# Side-chain changes in a minibinder against a DUF1254 protein

The target was a DUF1254 domain-containing protein from Sphingomonadales: MIRRIAPLAVVAVVALGSYYGTLAAAPYGLMRLAEAKLTKTAPVNHFTHTPPVRAERQFVVRPSPDLLYSVCPYDLTAGPLEVTAVPVPGRYSSISVFDARTDNAFVRNDEEMAGKPMRVVLALEGQAVPAGVETVRVRYATGIILQRVLLADPSEAAAVDPIREKAQCRTLAG

The starting design was a helical minibinder of 79 residues: WPELQKKFKEELKKITSKITKKNYREVLKKLILLIKKYFKKFKKNGLKEKFKNLLEKKSKKLPKKLRENVQFIIIVLFH

The two are predicted to dock like this:
């Protein structure tokens, strides 16, 4: 009797451990996948703007046919990061910060920017930052900053790109 | 495929029925796994684009930060 119950208990413990282990790992696994797919060749602490890819982008592996995005993989070890962006007139756009755990630490969209350029400083807890600048505090040194711009039509990309490309992320010099 | 959509909607509703500051992280973990699970299922049935549209539609009902998380997941998976 005890021998039948013990194997079932072991299976239950292993199943629960596997489930909760997978659950705990999922956000980190997603960030690793994001780094591999989106930022593999992107310089750290710099925005890489997805180019307006001609026919290839339209046919196979577009994240969205009406979306332009830019990615900045960041590392705050050397100091705080200045993040700037310009909203695209008449279109939805946003800047989001995703930390190492995939948590959204900050988001600002075109409505909140109200047609004005955005400037924020991204910093670790306890890092010294310039006075008088909006500061976003994060607990992890690395993550990804994502700019998204929605298009009404793919042909708009050429007009939007110069505005989208004004977005910058750069380490503040000490 | 209507059954896949129904099941995804039901599981999504269960995970997102109550979102608080305390359980936000747990909701995010479950959401990542749910989306990955159904991405495989919809892709296997040639319904990848329909799943993307479903995700975008359902994400609009989520709190702002979690909605941006879903958009991030979409970009990563559908890249």
């Amino acid at each position: 009797m005890i021998r039948r119950i013990a194997p079932l208990a072991v299976v239950a413990v292993v199943a629960l451990g596997s489930y909760y282990g997978t659950l705990a790992a999922a956000p980190y696994g997603l960030m690793r996948l994001a780094e591999a797919k989106l930022t593999k060749t992107a310089p750290v602490n710099h925005f890489t703007h997805t180019p307006p890819v001609r026919a290839e982008r339209q046919f196979v592996v577009r994240p969205s046919p009406d979306l332009l995005y830019s990615v900045c993989p960041y590392d705050l070890t050397a100091g705080p990061l200045e993040v700037t962006a310009v909203p695209v007139p008449g279109r939805y756009s946003s800047i989001s910060v995703f930390d190492a755990r995939t948590d959204n630490a900050f988001v600002r969209n075109d409505e909140e920017m109200a047609g004005k350029p955005m400037r924020v400083v991204l910093a670790l807890e306890g890092q010294a930052v310039p006075a008088g600048v909006e500061t976003v505090r994060v607990r992890y040194a690395t993550g990804i900053i994502l700019q998204r711009v929605l298009l009404a039509d793919p042909s708009e990309a050429a007009a939007v790109d110069p505005i989208r490309e004004k977005a910058q992320c750069r380490t503040l010099a000490g | 495929w209507p059954e896949l959509q129904k099941k995804f909607k039901e599981e999504l509703k269960k995970i997102t029925s109550k979102i608080t500051k305390k359980n936000y992280r747990e909701v995010l973990k479950k959401l990542i796994l749910l989306i990955k699970k159904y991405f495989k299922k919809f892709k296997k049935n040639g319904l990848k684009e329909k799943f993307k549209n479903l995700l975008e539609k359902k994400s609009k009902k989520l709190p702002k930060k979690l909605r941006e998380n879903v958009q991030f997941i979409i970009i990563v998976l559908f890249h």

The target's site combined a largely nonpolar helical stretch, from Thr22 to Leu38, with strands bearing Tyr69, Phe98, Val107, Leu146 and Arg148, and a loop from Arg101 to Asn104. The binder met it mainly through helices 2 and 4. All structures and outcomes described here were computed, and none was measured in an assay.

## Lys65→Val and Ile73→Asn

In binder helix 4, Lys65 rested against the target's Asn104, and Ile73 against its Leu30. Changing both gave a much poorer predicted binder than the starting design. The mutant could not be placed reliably on the target. Putting a polar amide beside a leucine may have been costly, as may valine's low helix propensity.

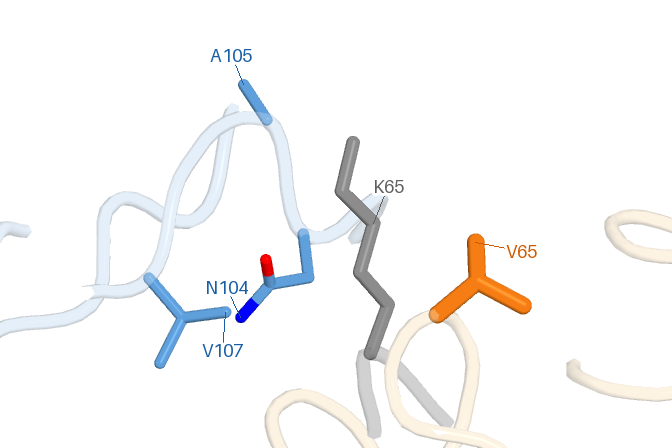
Lys65→Val is overlaid on the earlier design's pose near target Asn104, Ala105 and Val107, with the old side chain gray, the new one orange and target residues blue. Only one of the repeated predictions is pictured each time, with dashes for its possible hydrogen bonds; the description keeps to bonds found in a majority of the models.

## Phe72→Leu

Phe72, in binder helix 4, lay among the target's Leu30, Met31, Ala34, Phe98, Thr102 and Ile144. Leucine here was predicted to weaken binding. It kept only the contact with Phe98, and the binder's C-terminal end lost its hydrogen bonds to target Lys37. The smaller side chain probably could not span this largely nonpolar pocket.

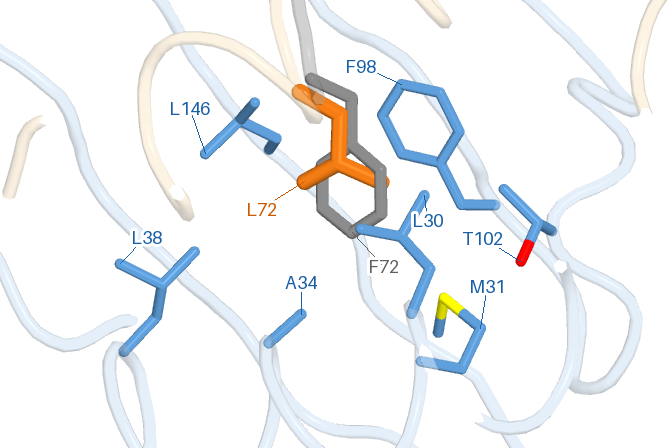
Phe72→Leu is shown with target Leu30, Met31, Ala34 and Phe98.

## Glu26→Asp

Glu26, in binder helix 2, only grazed the target's Leu23. Shortening it to aspartate left predicted affinity about the same. Asp26 made no lasting target contact, suggesting that this position contributed little.

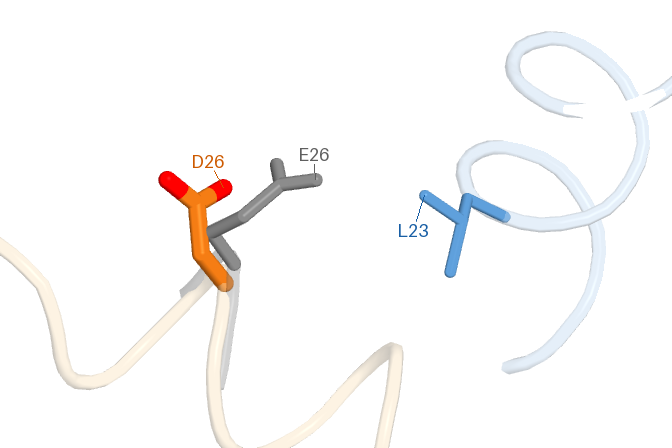
Glu26→Asp is shown with target Leu23.

## Ile32→Leu

Ile32, also in helix 2, sat against the target's Ala26, Pro27 and Leu30. The leucine mutant was expected to reduce affinity. It no longer reached Ala26, and the binder's Arg25, Lys30 and Ile75 also lost packing contacts. Since the two side chains are isomers, the position of the branch probably mattered for the fit.

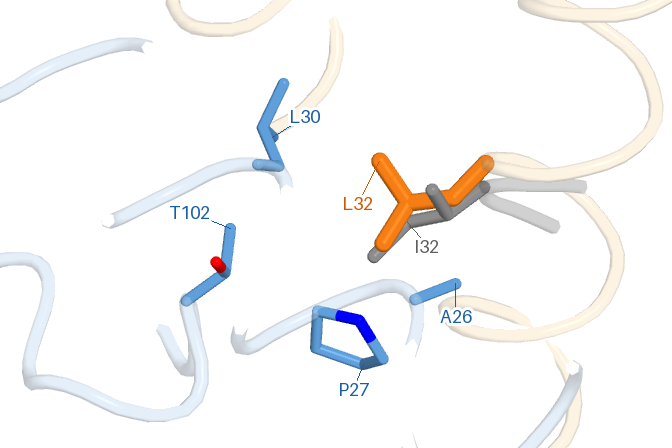
Ile32→Leu is shown with target Ala26, Pro27, Leu30 and Thr102.

## Glu68→Ala

From binder helix 4, Glu68 formed a salt bridge with the target's Arg148, hydrogen-bonded to Tyr92 and Ser96, and touched Val107. Alanine made little difference to predicted binding. It packed against target Phe98 and Val107, while the binder's Tyr24, Lys64 and Lys65 gained hydrogen bonds to the target backbone. These gains may have offset the loss, or the carboxylate's bonds may have barely repaid the cost of shedding its water.

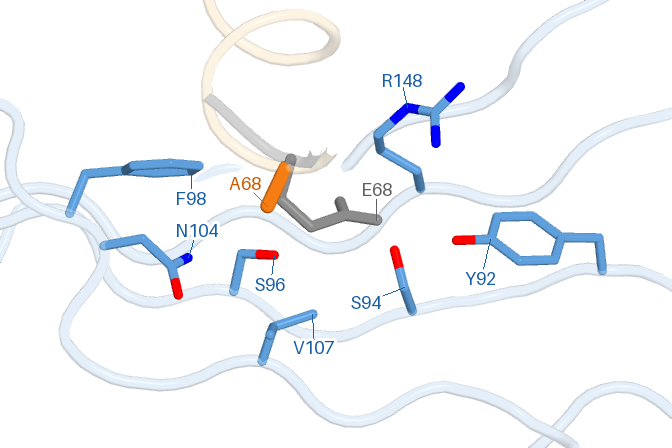
Glu68→Ala is shown with target Tyr92, Ser96, Phe98, Val107 and Arg148.

## Phe72→Glu and Val76→Ile

The binder's Phe72 filled the pocket beside target Phe98. One turn along, Val76 touched the target's Leu30, Leu33 and Ala34, and its backbone hydrogen-bonded to Lys37. Predicted affinity was far lower after the two changes, and no dependable binding pose emerged. A charge in the nonpolar pocket was the likelier cause, though the bulkier isoleucine was not tested alone.

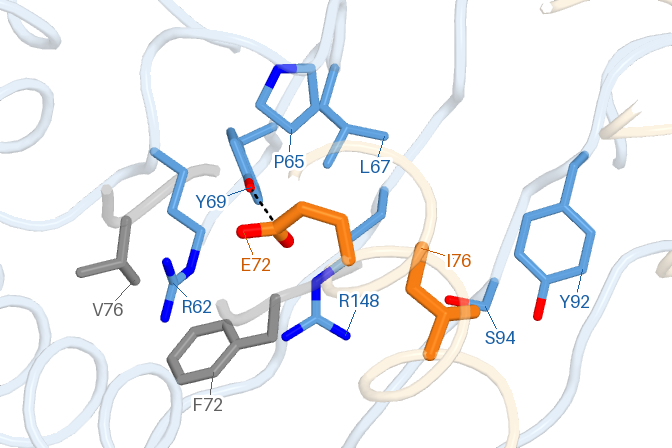
Phe72→Glu and Val76→Ile are shown with target Leu67, Tyr69, Tyr92 and Arg148.

## Lys30→Leu and Phe78→Leu

Lys30, in binder helix 2, leaned on the target's Leu23, while Phe78, in helix 4, just brushed its Pro63. Together the leucines were predicted to diminish binding sharply, leaving the mutant's position on the target uncertain. Such modest original contacts did not explain so large an effect.

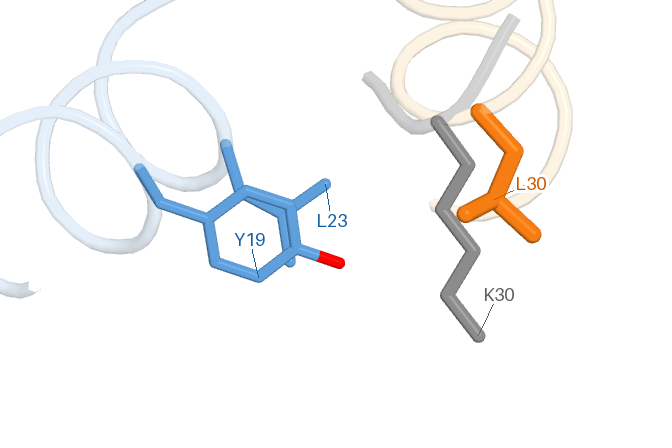
Lys30→Leu is shown with target Tyr19 and Leu23.

## His79→Asn

The binder's terminal residue, His79, touched the target's Lys37 and Leu38 and hydrogen-bonded to Tyr69 and the Lys37 backbone. With asparagine, predicted affinity was essentially unchanged. Asn79 still bonded to Tyr69 and packed against Leu38, so an amide could apparently stand in for the ring. The starting design remained the best design so far.

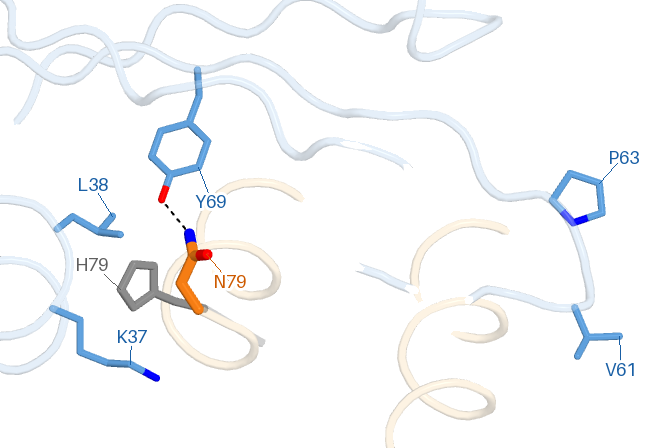
His79→Asn is shown with target Lys37, Leu38 and Tyr69.

## Ile75→Leu and His79→Asn

Ile75, in binder helix 4, contacted the target's Leu38, Leu67, Tyr69, Leu146 and Arg148. Its change to leucine was paired with asparagine in place of His79, the partner of target Lys37, Leu38 and Tyr69. This mutant was a better predicted binder and became the best design so far, so both changes were carried forward.

Leu75 kept Leu38, Tyr69 and Leu146 as neighbors, Asn79 retained the bond to Tyr69, and the binder's Ile32 now reached target Thr102. Because Asn79 alone had been neutral, the gain probably came from Leu75 or from the pairing. Leucine touched less of the target, but may have fitted more comfortably or steadied the helix.

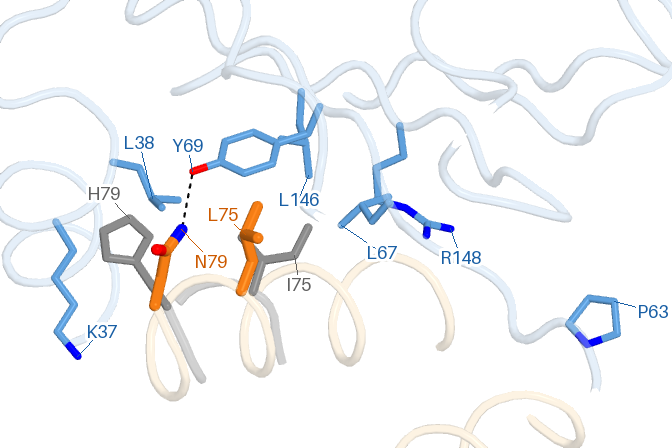
Ile75→Leu and His79→Asn are shown with target Lys37, Leu38, Tyr69 and Leu146.

## Lys52→Gln

In the best design so far, Lys52 of helix 3 had no persistent contact with the target. Glutamine was predicted neither to strengthen nor to weaken binding appreciably. It touched target Pro63 and hydrogen-bonded to its backbone, while the binder's Asn79 lost contact with target Leu38. A bond at this edge of the site seemed to be worth little.

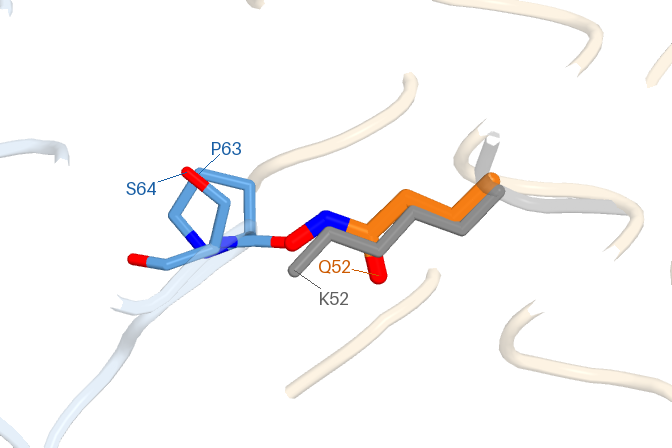
Lys52→Gln is shown with target Pro63 and Ser64.

## Lys29→Ala

Lys29, in binder helix 2, lay across the target's Leu23 and Pro27. Trimming it to alanine gave a comparable predicted binder. Ala29 preserved both contacts, which suggested that the base of the side chain supplied the useful packing.

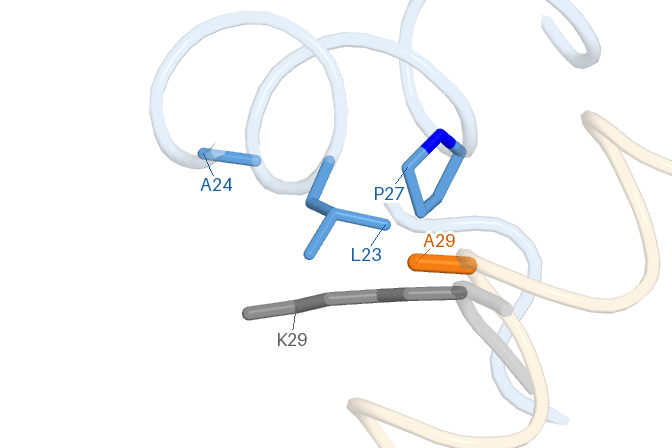
Lys29→Ala is shown with target Leu23, Ala24 and Pro27.

## Gln71→Ser and Phe72→Met

In binder helix 4, Gln71 packed against the target's Arg148, and Phe72 occupied the pocket between the target's helix and strands. Replacing the pair was expected to reduce affinity greatly. Ser71 stayed against Arg148 and hydrogen-bonded to it, but Met72 reached only Leu30 and Phe98. As with leucine, an underfilled pocket was a likely cause, although serine may have contributed.

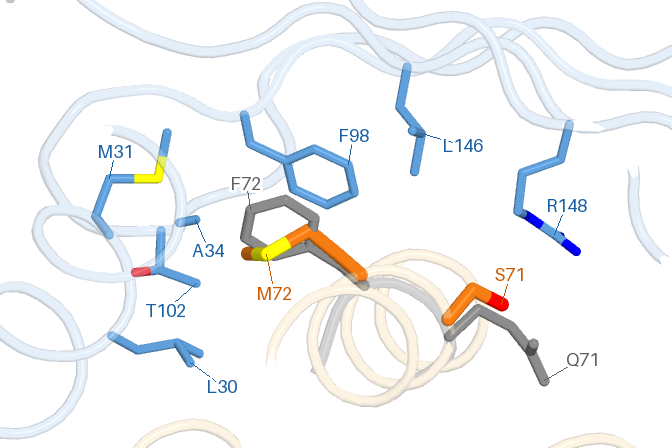
Gln71→Ser and Phe72→Met are shown with target Leu30, Met31, Phe98 and Arg148.

## Lys65→Tyr and Val76→Pro

The binder's Lys65 touched target Asn104 and bonded to its backbone. Val76 nestled among the target's Leu30, Leu33, Ala34 and Leu38, with a backbone bond to Lys37. The double mutant was a far poorer predicted binder, and its placement was unresolved. Proline lacks the amide hydrogen that a helix needs and may have distorted helix 4, but its effect could not be separated from the tyrosine's.

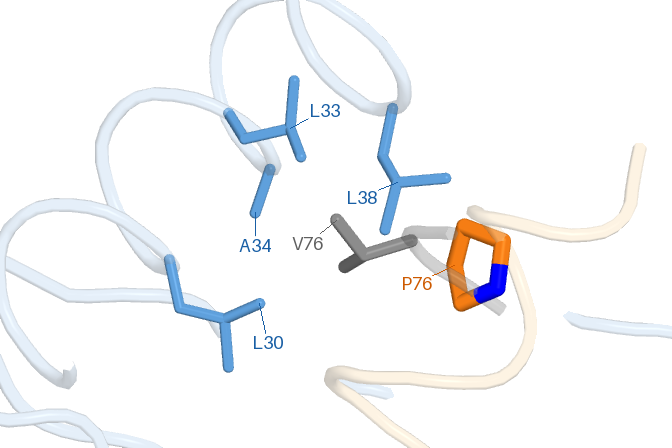
Val76→Pro is overlaid on the earlier design's pose with target Leu30, Leu33, Ala34 and Leu38.

## Lys64→Glu and Leu75→Trp

Lys64, in binder helix 4, packed against the target's Val107 and formed a salt bridge with Glu112. Leu75 lay against target Leu38, Tyr69 and Leu146. Predicted affinity was lower with glutamate and tryptophan in their places.

Glu64 hydrogen-bonded to target Asn109 but put a negative charge near Glu112. Trp75 additionally reached target Val71, while the binder's Phe72, Val76 and Leu77 lost contacts with the target helix. Charge repulsion, crowding by the large ring or both could have been responsible.

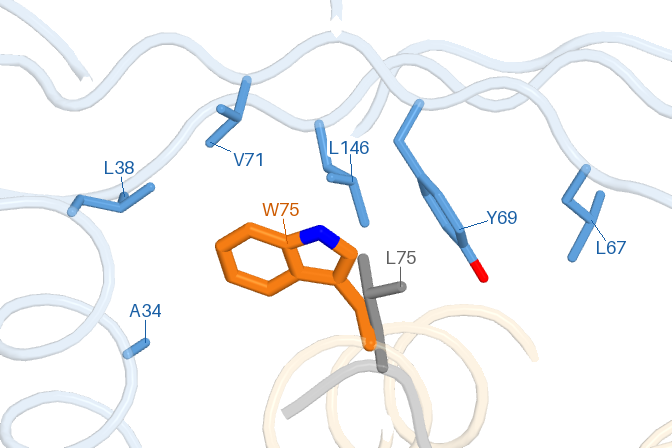
Leu75→Trp is shown with target Leu38, Tyr69, Val71 and Leu146.

## Ile32→Val and Phe72→Met

The binder's Ile32 touched target Ala26, Pro27, Leu30 and Thr102, and Phe72 shared Leu30 and Thr102 from its adjoining pocket. These changes were predicted to weaken binding severely. Val32 kept only Ala26 and Leu30, Met72 touched only Phe98 and Leu146, and the binder's Asn79 lost its bond to target Tyr69. Shrinking both side chains probably loosened the nonpolar center of the interface.

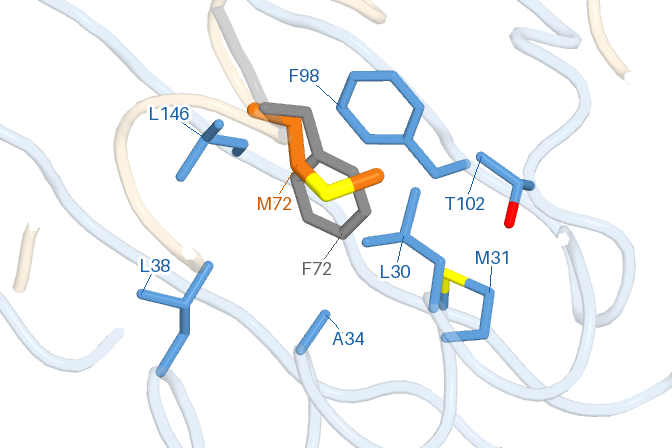
Phe72→Met is shown with target Leu30, Met31, Ala34, Phe98 and Leu146.

## Val27→Ile

Val27, in binder helix 2, made no sustained contact with the target. Isoleucine was predicted to diminish binding markedly. It made no steady contact either, but the binder's Ile32 lost target Thr102, and Leu75 and Val76 lost target Leu38. The added carbon may have shifted the binder's helices, although the contacts did not establish this.

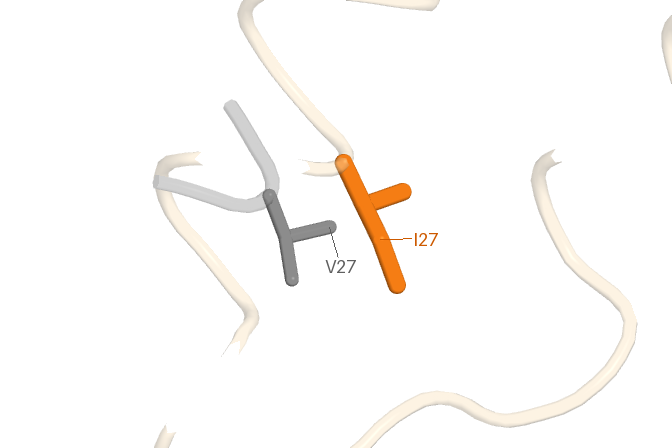
Val27→Ile is shown with no target residue close enough to draw.

## Lys64→Leu

The binder's Lys64, with its contact to target Val107 and salt bridge to Glu112, was changed to leucine. This was predicted to boost binding, and the mutant became the best design so far. Leu64 gave up the salt bridge but stayed against Val107, and the binder's Glu49 gained a contact with target Glu56. A nonpolar side chain may have suited Val107 better than a charged one. The contacts did not fully explain the gain, since the binder's Glu68 and Phe72 each lost some.

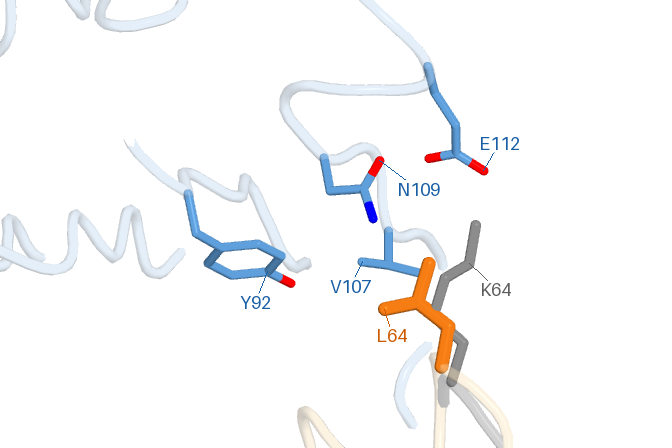
Lys64→Leu is shown with target Tyr92, Val107, Asn109 and Glu112.

## The final design

The best design overall carried Lys64→Leu, Ile75→Leu and His79→Asn. It was a better predicted binder than the starting design, with a confidently modelled interface.

Its sequence was: WPELQKKFKEELKKITSKITKKNYREVLKKLILLIKKYFKKFKKNGLKEKFKNLLEKKSKKLPLKLRENVQFIILVLFN

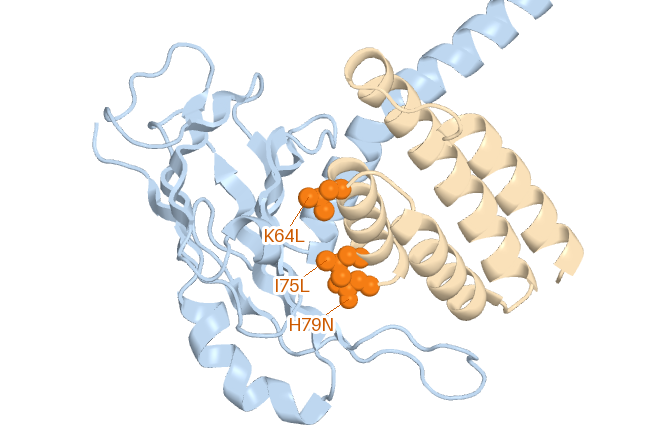
The final complex is shown with the target pale blue, the binder pale orange and the side chains that differ from the start as orange spheres.

## What this target wants from a binder

The predictions favored a closely fitted nonpolar center. Binder position 72 did best with phenylalanine in the pocket around target Met31, Ala34 and Phe98, and every mutant that replaced it had lower predicted affinity. Position 32 favored isoleucine against target Ala26, Pro27 and Leu30. Leucine suited position 75, beside target Leu38, Tyr69 and Leu146, and position 64, beside target Val107. The binder's Ile73 and Val76 also packed against the target helix, but were changed only alongside other residues.

Polar positions were often more forgiving. Binder position 79 accepted histidine or asparagine as a partner for target Tyr69, and the changes tried at 26, 29, 52 and 68 had little predicted effect. The predictions argued against a smaller or charged residue at 72 and against extra bulk at 27, even though it lay away from the target. Less certainly, they disfavored proline at 76, tryptophan at 75 and a negative charge near target Glu112.